Q: The target is a bacterial Asp23/Gls24 family envelope stress response protein.

Target sequence: MPINKSTEFGTIQISLDAIAALAGGTITESYGIVGMASQKTFKDGLAELLKRENYAKGVIVRQNDGGLILDLYIIAMQGIKLGEVIHEAQQRVKYVLEKTLEVKVQEVNVWVQGVRVSR

Starting minibinder: SNTERIAAAIEYFLDNWGISITPNPEGVFEEAKQKYEMAVRLYEAAEKDEKLKFYLPRIEAFIEFLEKLMEMLQKEIEKNQ

A model of the two together, with the target as the first chain:
Amino acid sequence: MPINKSTEFGTIQISLDAIAALAGGTITESYGIVGMASQKTFKDGLAELLKRENYAKGVIVRQNDGGLILDLYIIAMQGIKLGEVIHEAQQRVKYVLEKTLEVKVQEVNVWVQGVRVSR
Amino acid sequence: SNTERIAAAIEYFLDNWGISITPNPEGVFEEAKQKYEMAVRLYEAAEKDEKLKFYLPRIEAFIEFLEKLMEMLQKEIEKNQ
């Protein structure tokens, strides 16, 4: 269900797909994150790396009374401090979404579905 | 049947692909290790049952992912000590 915002000129509808695309694009800008992964599809023994235009498919957006809950499925680079990289990325995703879309983000959850040597 | 129960366990396991990341690398390592141990048991069960052998490549791939992830986390834990 889309997010509705009222302005003095009418209503803005923000699609969940747009939210997912922004979240996926934002998290992949972090060093140490190779890209988004499909949370439902498994190929060649490893999660399939999503192309840039499909980043939204690695993101599940949910809503409750406290705001948005984001589940991001990623492929991480080998050899990083995973917890630190992901923690900083979670903070950045929350910040970007709240500032850009003026929405409340309650949770940013990250699932690692693959580990790869750098691109 | 036993085959049906093992198949359901494998399907649940494959549908819950991935490891949730928290700032505590020891906790993430423990989750990965528990899933790794389950994956090995499911692999062994599937090996013994001709009806389940088609799962083996997918289970093996998850095992390989978990081995890589655990190695990465182990190095992180050692550096933090």
């Amino acid at each position: 269900m889309p997010i509705n915002k009222s302005t003095e000129f009418g209503t803005i509808q923000i699609s969940l797909d747009a939210i997912a695309a922004l979240a996926g694009g934002t998290i992949t800008e972090s060093y140490g994150i190779v890209g988004m992964a499909s949370q439902k599809t498994f190929k060649d023994g490893l999660a399939e790396l999503l192309k840039r235009e499909n980043y939204a498919k690695g993101v599940i957006v949910r809503q409750n009374d406290g705001g948005l809950i984001l589940d991001l499925y990623i492929i991480a680079m080998q050899g990083i401090k995973l917890g630190e990289v992901i923690h900083e990325a979670q903070q950045r995703v929350k910040y970007v979404l709240e500032k850009t879309l003026e929405v409340k983000v309650q949770e940013v959850n990250v699932w690692v579905q693959g580990v790869r040597v750098s691109r | 049947s036993n085959t049906e129960r093992i198949a359901a366990a494998i399907e649940y396991f494959l549908d819950n692909w991935g490891i949730s990341i928290t700032p505590n690398p020891e906790g993430v390592f423990e989750e990965a290790k528990q899933k790794y141990e389950m994956a090995v048991r499911l692999y062994e069960a599937a090996e013994k049952d001709e009806k389940l052998k088609f799962y083996l490549p997918r289970i093996e791939a998850f095992i390989e992912f978990l081995e890589k992830l655990m190695e990465m986390l182990q190095k992180e834990i050692e550096k933090n000590q």

A: Nothing here is measured in a lab; every structure and every effect on binding is a computed prediction.

Q: What does E76K/N80E do? In binder helix 3, Glu76 rests against target Lys81 and hydrogen-bonds to the backbone of target Leu82, while Asn80 only grazes that lysine.

A: The pair is predicted to weaken binding greatly, leaving no reliable bound arrangement. Lysine cannot accept a backbone hydrogen bond as glutamate can, and it may repel target Lys81, but the two substitutions' effects cannot be separated.

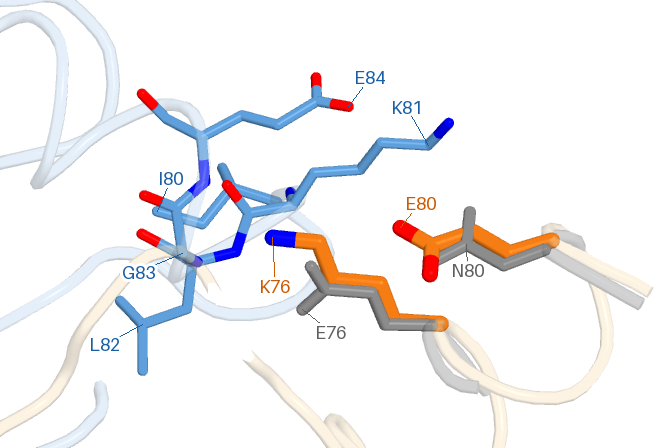
E76K/N80E overlaid on the earlier pose near target Ile80 through Glu84, with old side chains gray, new ones orange and target residues blue. These views use one predicted model apiece and draw its polar contacts as dashes; some don't hold up in repeat predictions, and the text doesn't count them.

Q: How about F62A? Binder Phe62, in helix 3, makes no consistent contact with the target.

A: It is computed to be very unfavorable, and the binder's placement becomes uncertain. Target contacts do not explain this; the ring may support the binder's own structure.

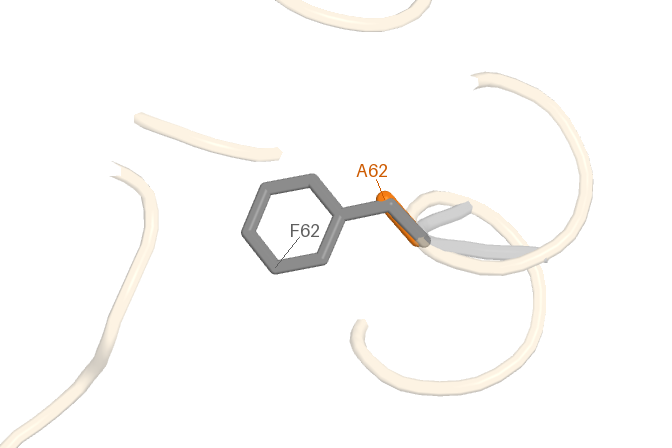
F62A overlaid on the earlier pose, with no target residue near enough to draw.

Q: Trp17, in the binder's loop, lies against target Phe42 and Gln113 and hydrogen-bonds with the latter. What happens with W17V?

A: Predicted binding weakens sharply, with no dependable complex. Valine is much smaller and its side chain cannot hydrogen-bond, so the starting design seems to rely on what tryptophan supplies.

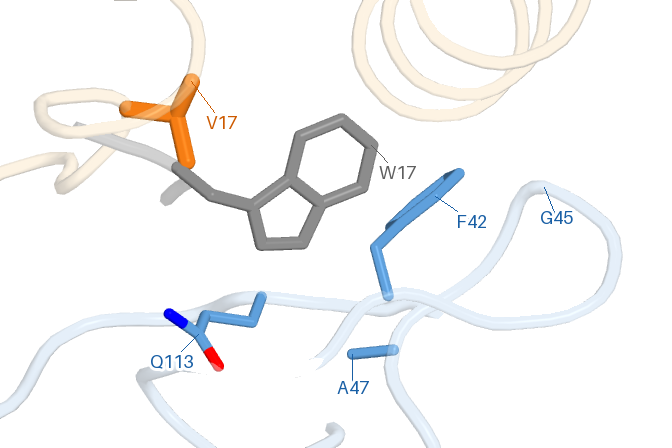
W17V overlaid on the earlier pose beside target Phe42, Gly45 and Gln113.

Q: Farther along that loop, Ser20 touches target Trp111. How does S20I fare?

A: This candidate is computed to be much less favorable, and it has no trustworthy pose from which to read a cause. Isoleucine branches close to the backbone and might crowd this spot.

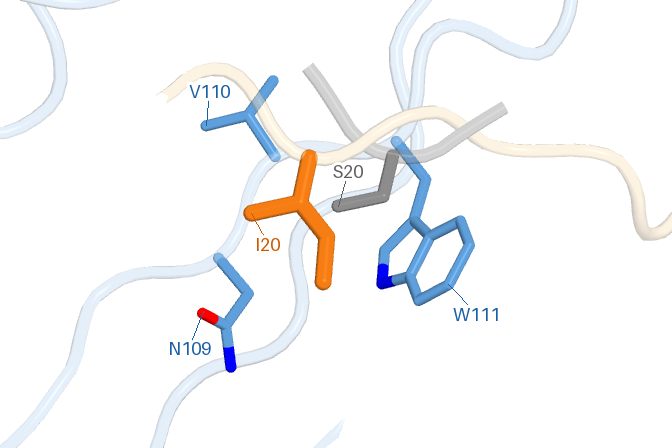
S20I beside target Asn109, Val110 and Trp111.

Q: What about P25L? Pro25, in binder helix 2, has no regular contact with the target.

A: It is predicted to strengthen binding greatly, and this candidate becomes the incumbent, the design that further substitutions build on. Leu25 only brushes target Gly83, but binder Glu76 gains a hydrogen bond to the backbone of target Glu84. Replacing the rigid proline may let the binder settle better, an indirect benefit.

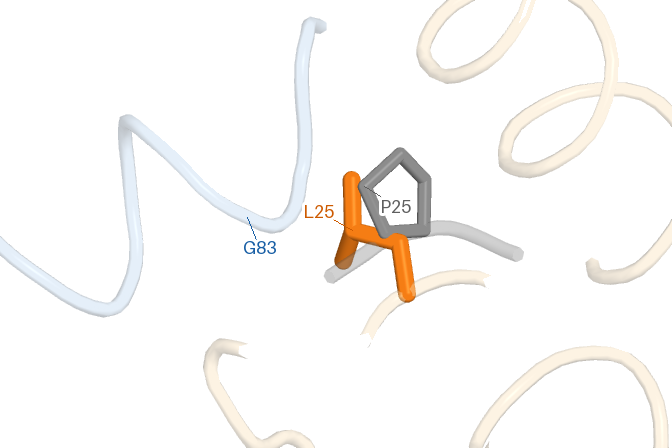
P25L near target Gly83.

Q: Phe65, in binder helix 3, lies across target Val112, Gln113, Gly114 and Val115. What does F65A do?

A: The computed effect is strongly unfavorable, with no convincing docked structure. A broad aromatic ring can cover this stretch, including the backbone left open at glycine, and alanine's methyl group probably cannot.

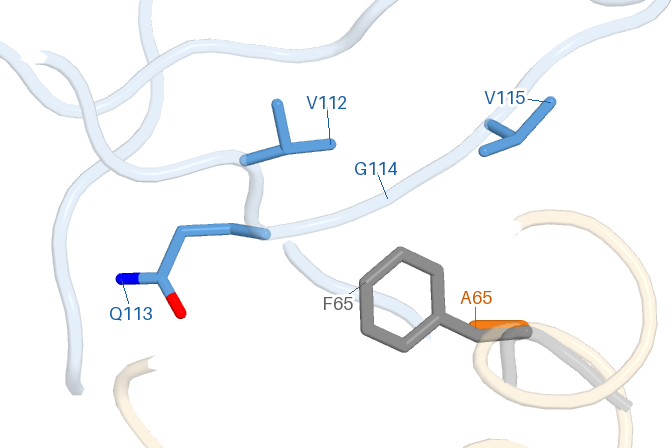
F65A overlaid on the earlier pose against target Val112 through Val115.

Q: Back at binder Ser20, against target Trp111, what comes of S20K?

A: Binding is predicted to strengthen, so S20K joins P25L in the incumbent. Lys20 touches target Asn109 as well as Trp111. Its long, flexible chain can plausibly lie along the indole ring while keeping its charged tip in water.

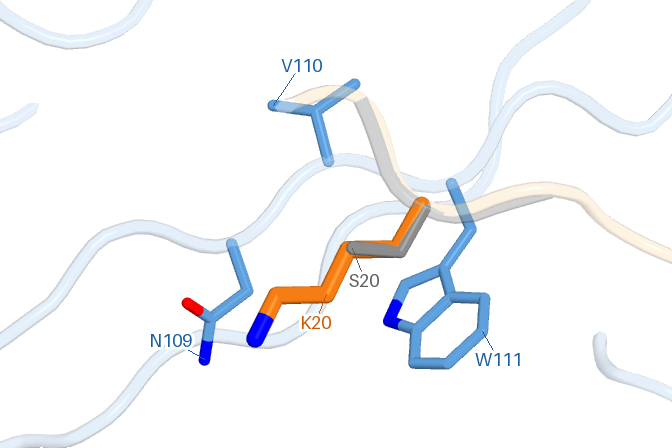
S20K beside target Asn109, Val110 and Trp111.

Q: What does W17V do in this incumbent? Binder Trp17 now contacts target Phe42, Gly45 and Gln113, and hydrogen-bonds to the Gln113 backbone.

A: Predicted binding is essentially unchanged, and the incumbent stays. Val17 only skims target Gln113. The same substitution is very costly in the starting design, so P25L and S20K together seem to make the tryptophan dispensable.

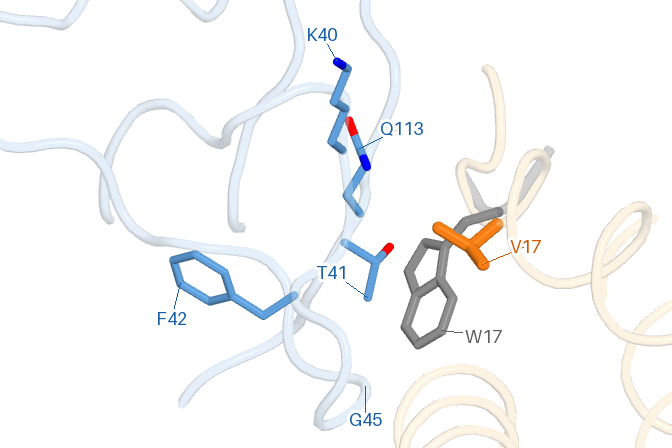
W17V near target Phe42, Gly45 and Gln113.

Q: And K20Q, replacing the binder lysine that meets target Asn109 and Trp111?

A: It is computed to be about neutral, so Lys20 remains. Gln20 keeps the contact with target Trp111 but not with Asn109. This suggests that neither that extra contact nor the positive charge is essential, and that a long chain with a polar end is enough.

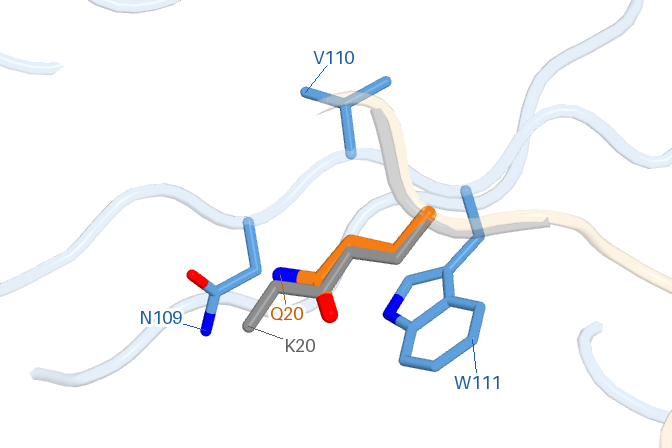
K20Q beside target Asn109, Val110 and Trp111.

Q: Binder loop residue Ile21 nestles among target Leu82, Ile86 and Val112, and its backbone hydrogen-bonds to that of target Val110. How does I21E turn out?

A: A large weakening of binding is predicted, and the binder has no well-defined position. The likely cause is the cost of taking a carboxylate out of water and placing it among hydrophobic side chains.

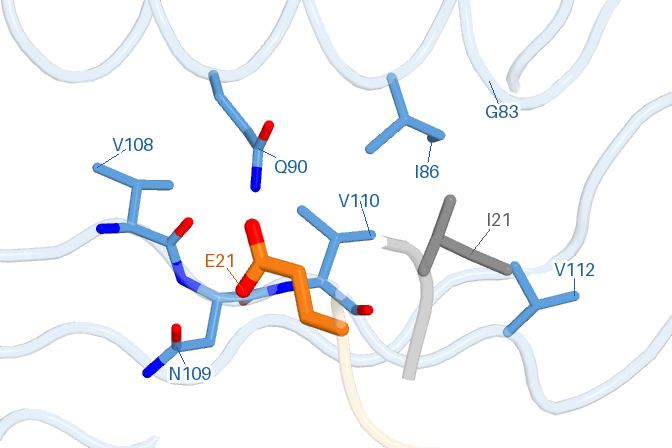
I21E overlaid on the earlier pose near target Ile86, Val110 and Val112.

Q: What about A61V? Ala61, in binder helix 3, sits against target Gly45.

A: It makes little difference to predicted binding and is not carried forward. Val61 contacts target Leu46 instead, apparently trading one small contact for another of similar worth.

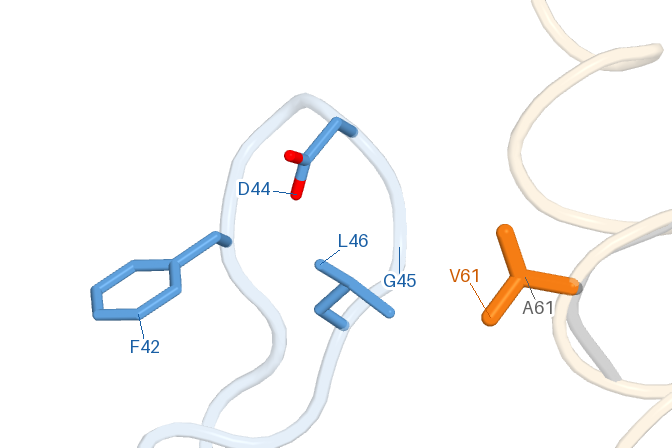
A61V near target Phe42, Asp44, Gly45 and Leu46.

Q: Binder Glu76 now leans on target Lys81 and hydrogen-bonds to the backbone of target Leu82, Gly83 and Glu84. What is the effect of E76D?

A: It is computed to be unfavorable. Asp76 keeps the other contacts but loses the bond to target Glu84, and binder Arg58 loses touch with target Gly45. Backbone NH groups at the start of a helix, as here, suit a carboxylate. Aspartate has the same charge but is one carbon shorter, probably too short to reach them all.

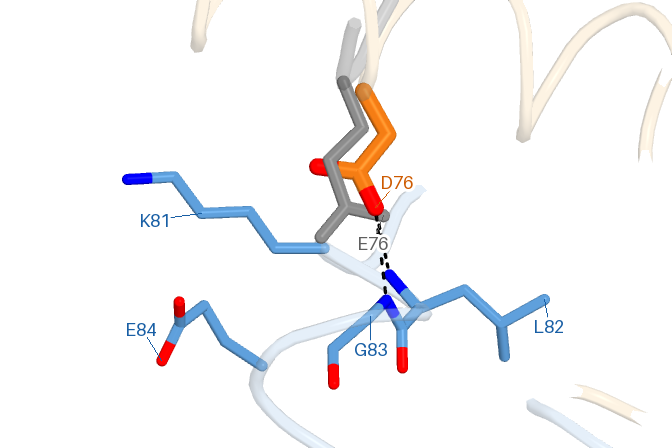
E76D beside target Lys81 through Glu84.

Q: In binder helix 3, Arg58 contacts target Lys43 and Gly45, and Met72 contacts target Gln78 and Val115. How does R58L/M72S compare with the incumbent?

A: This candidate is predicted to weaken binding substantially. Leu58 hardly reaches target Leu46, and Ser72 makes only glancing contact with target Gln78 and Gly79. Binder Gly18 also loses its backbone hydrogen bond to target Gln113, and binder Ala61 leaves target Gly45. Both side chains are shorter and may fail to span the gap, though neither can be blamed alone.

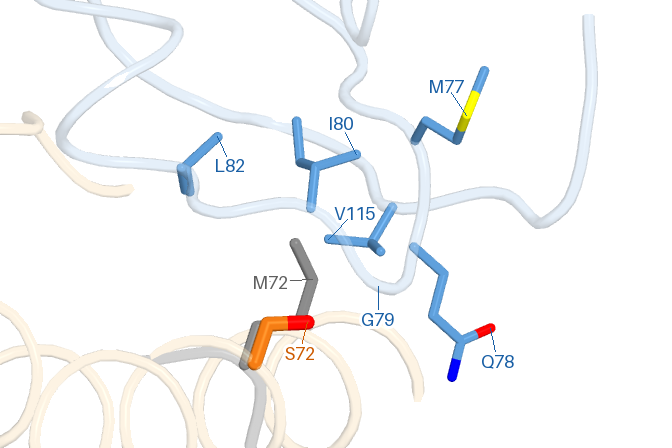
M72S near target Gln78, Gly79, Leu82 and Val115.

Q: What if only Arg58, with its contacts to target Lys43 and Gly45, changes, as in R58W?

A: That is computed to be highly unfavorable. Trp58 lies against target Phe42 and Leu46, and binder Trp17 gains a backbone hydrogen bond to target Gln113. However, binder Gly18 loses its own bond to that residue, and binder Ala61 parts from target Gly45. The bulky ring may shift its neighbors, so new hydrophobic contacts need not mean a better fit.

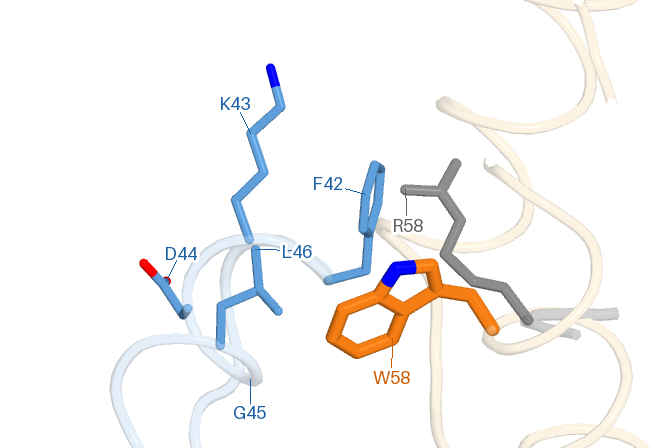
R58W beside target Phe42 through Leu46.

Q: How about E76W, at the binder glutamate that meets target Lys81 and the backbone from Leu82 to Glu84?

A: Binding is predicted to weaken markedly. Trp76 presses on target Ile80 and Lys81 and hydrogen-bonds to the Ile80 backbone, while binder Ala61 picks up target Leu46. The bonds to the start of the target helix vanish, presumably because indole donates a hydrogen bond where acceptors are needed.

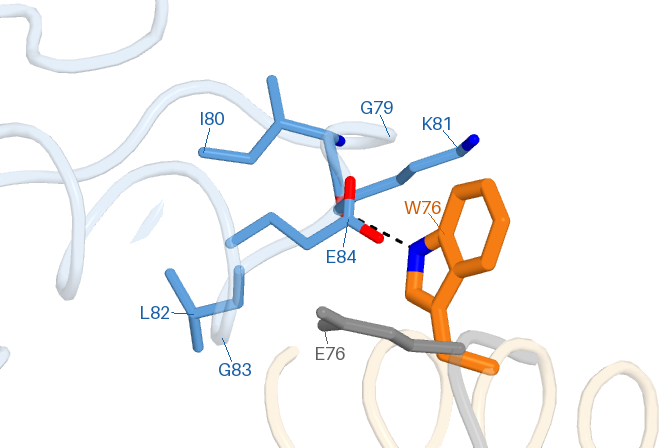
E76W beside target Gly79 through Glu84.

Q: What does W17V/F62A do? Binder Trp17 touches target Phe42, Gly45 and Gln113, bonding to the Gln113 backbone, while binder Phe62 has no stable target contact.

A: The combination is computed to be favorable and becomes the incumbent. Val17 and Ala62 both contact target Phe42. In binder helix 1, Leu14 and Asp15 now reach target Lys43, Asp15 with a salt bridge, although binder Ala61 loses target Gly45. Removing two large rings may make room for target Phe42 and let helix 1 approach.

W17V alone is about neutral on the same background, so F62A appears to help when Val17 is present. Whether it needs Val17 is unknown, because its only solo appearance is in the starting design, where it is strongly disfavored.

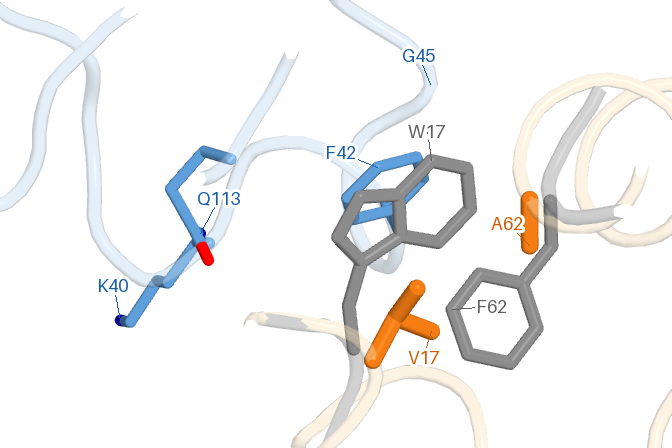
W17V/F62A near target Lys40, Phe42, Gly45 and Gln113.

Q: Which candidate ranks highest overall?

A: The one carrying W17V/S20K/P25L/F62A. It is predicted to bind much more strongly than the start, and its interface is modelled with confidence.

Its sequence: SNTERIAAAIEYFLDNVGIKITPNLEGVFEEAKQKYEMAVRLYEAAEKDEKLKFYLPRIEAAIEFLEKLMEMLQKEIEKNQ

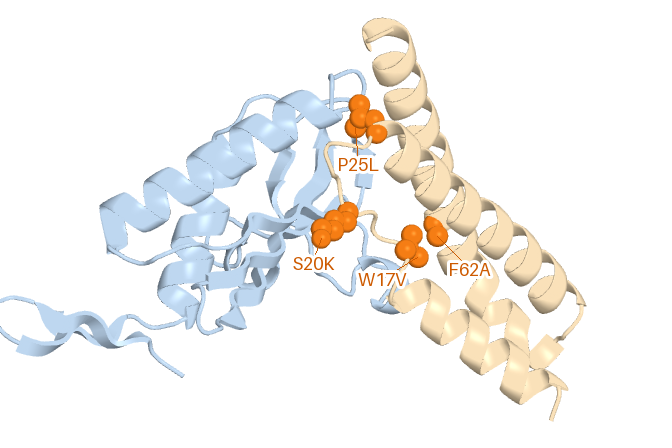
The whole final complex, with the target pale blue, the binder pale orange and side chains that differ from the start as orange spheres.

Q: What does this target want from a binder?

A: The predictions favor a binder loop whose backbone, at Ile19 and Ile21, pairs with the target strand at Val112 and Val110. They also favor a hydrophobic side chain at binder position 21, a broad ring at 65 over target Val112 to Val115, and glutamate at 76 to cap the target helix beginning at Leu82.

Around those anchors, they prefer lysine or glutamine at binder position 20 against target Trp111, leucine over proline at 25, and arginine at 58. Binder Met72 seems worth keeping, though its role is not isolated. With these in place, small side chains at both 17 and 62 suit target Phe42, while binder Glu11 and Asp15 form salt bridges with target Lys43.

The predictions disfavor burying a charge at 21, cutting 65 down to alanine, shortening or removing the acidic side chain at 76, and placing tryptophan at 58 or, at least in the starting design, isoleucine at 20. Shrinking 17 or 62 depends on context, and is favored only as a pair on an already improved design.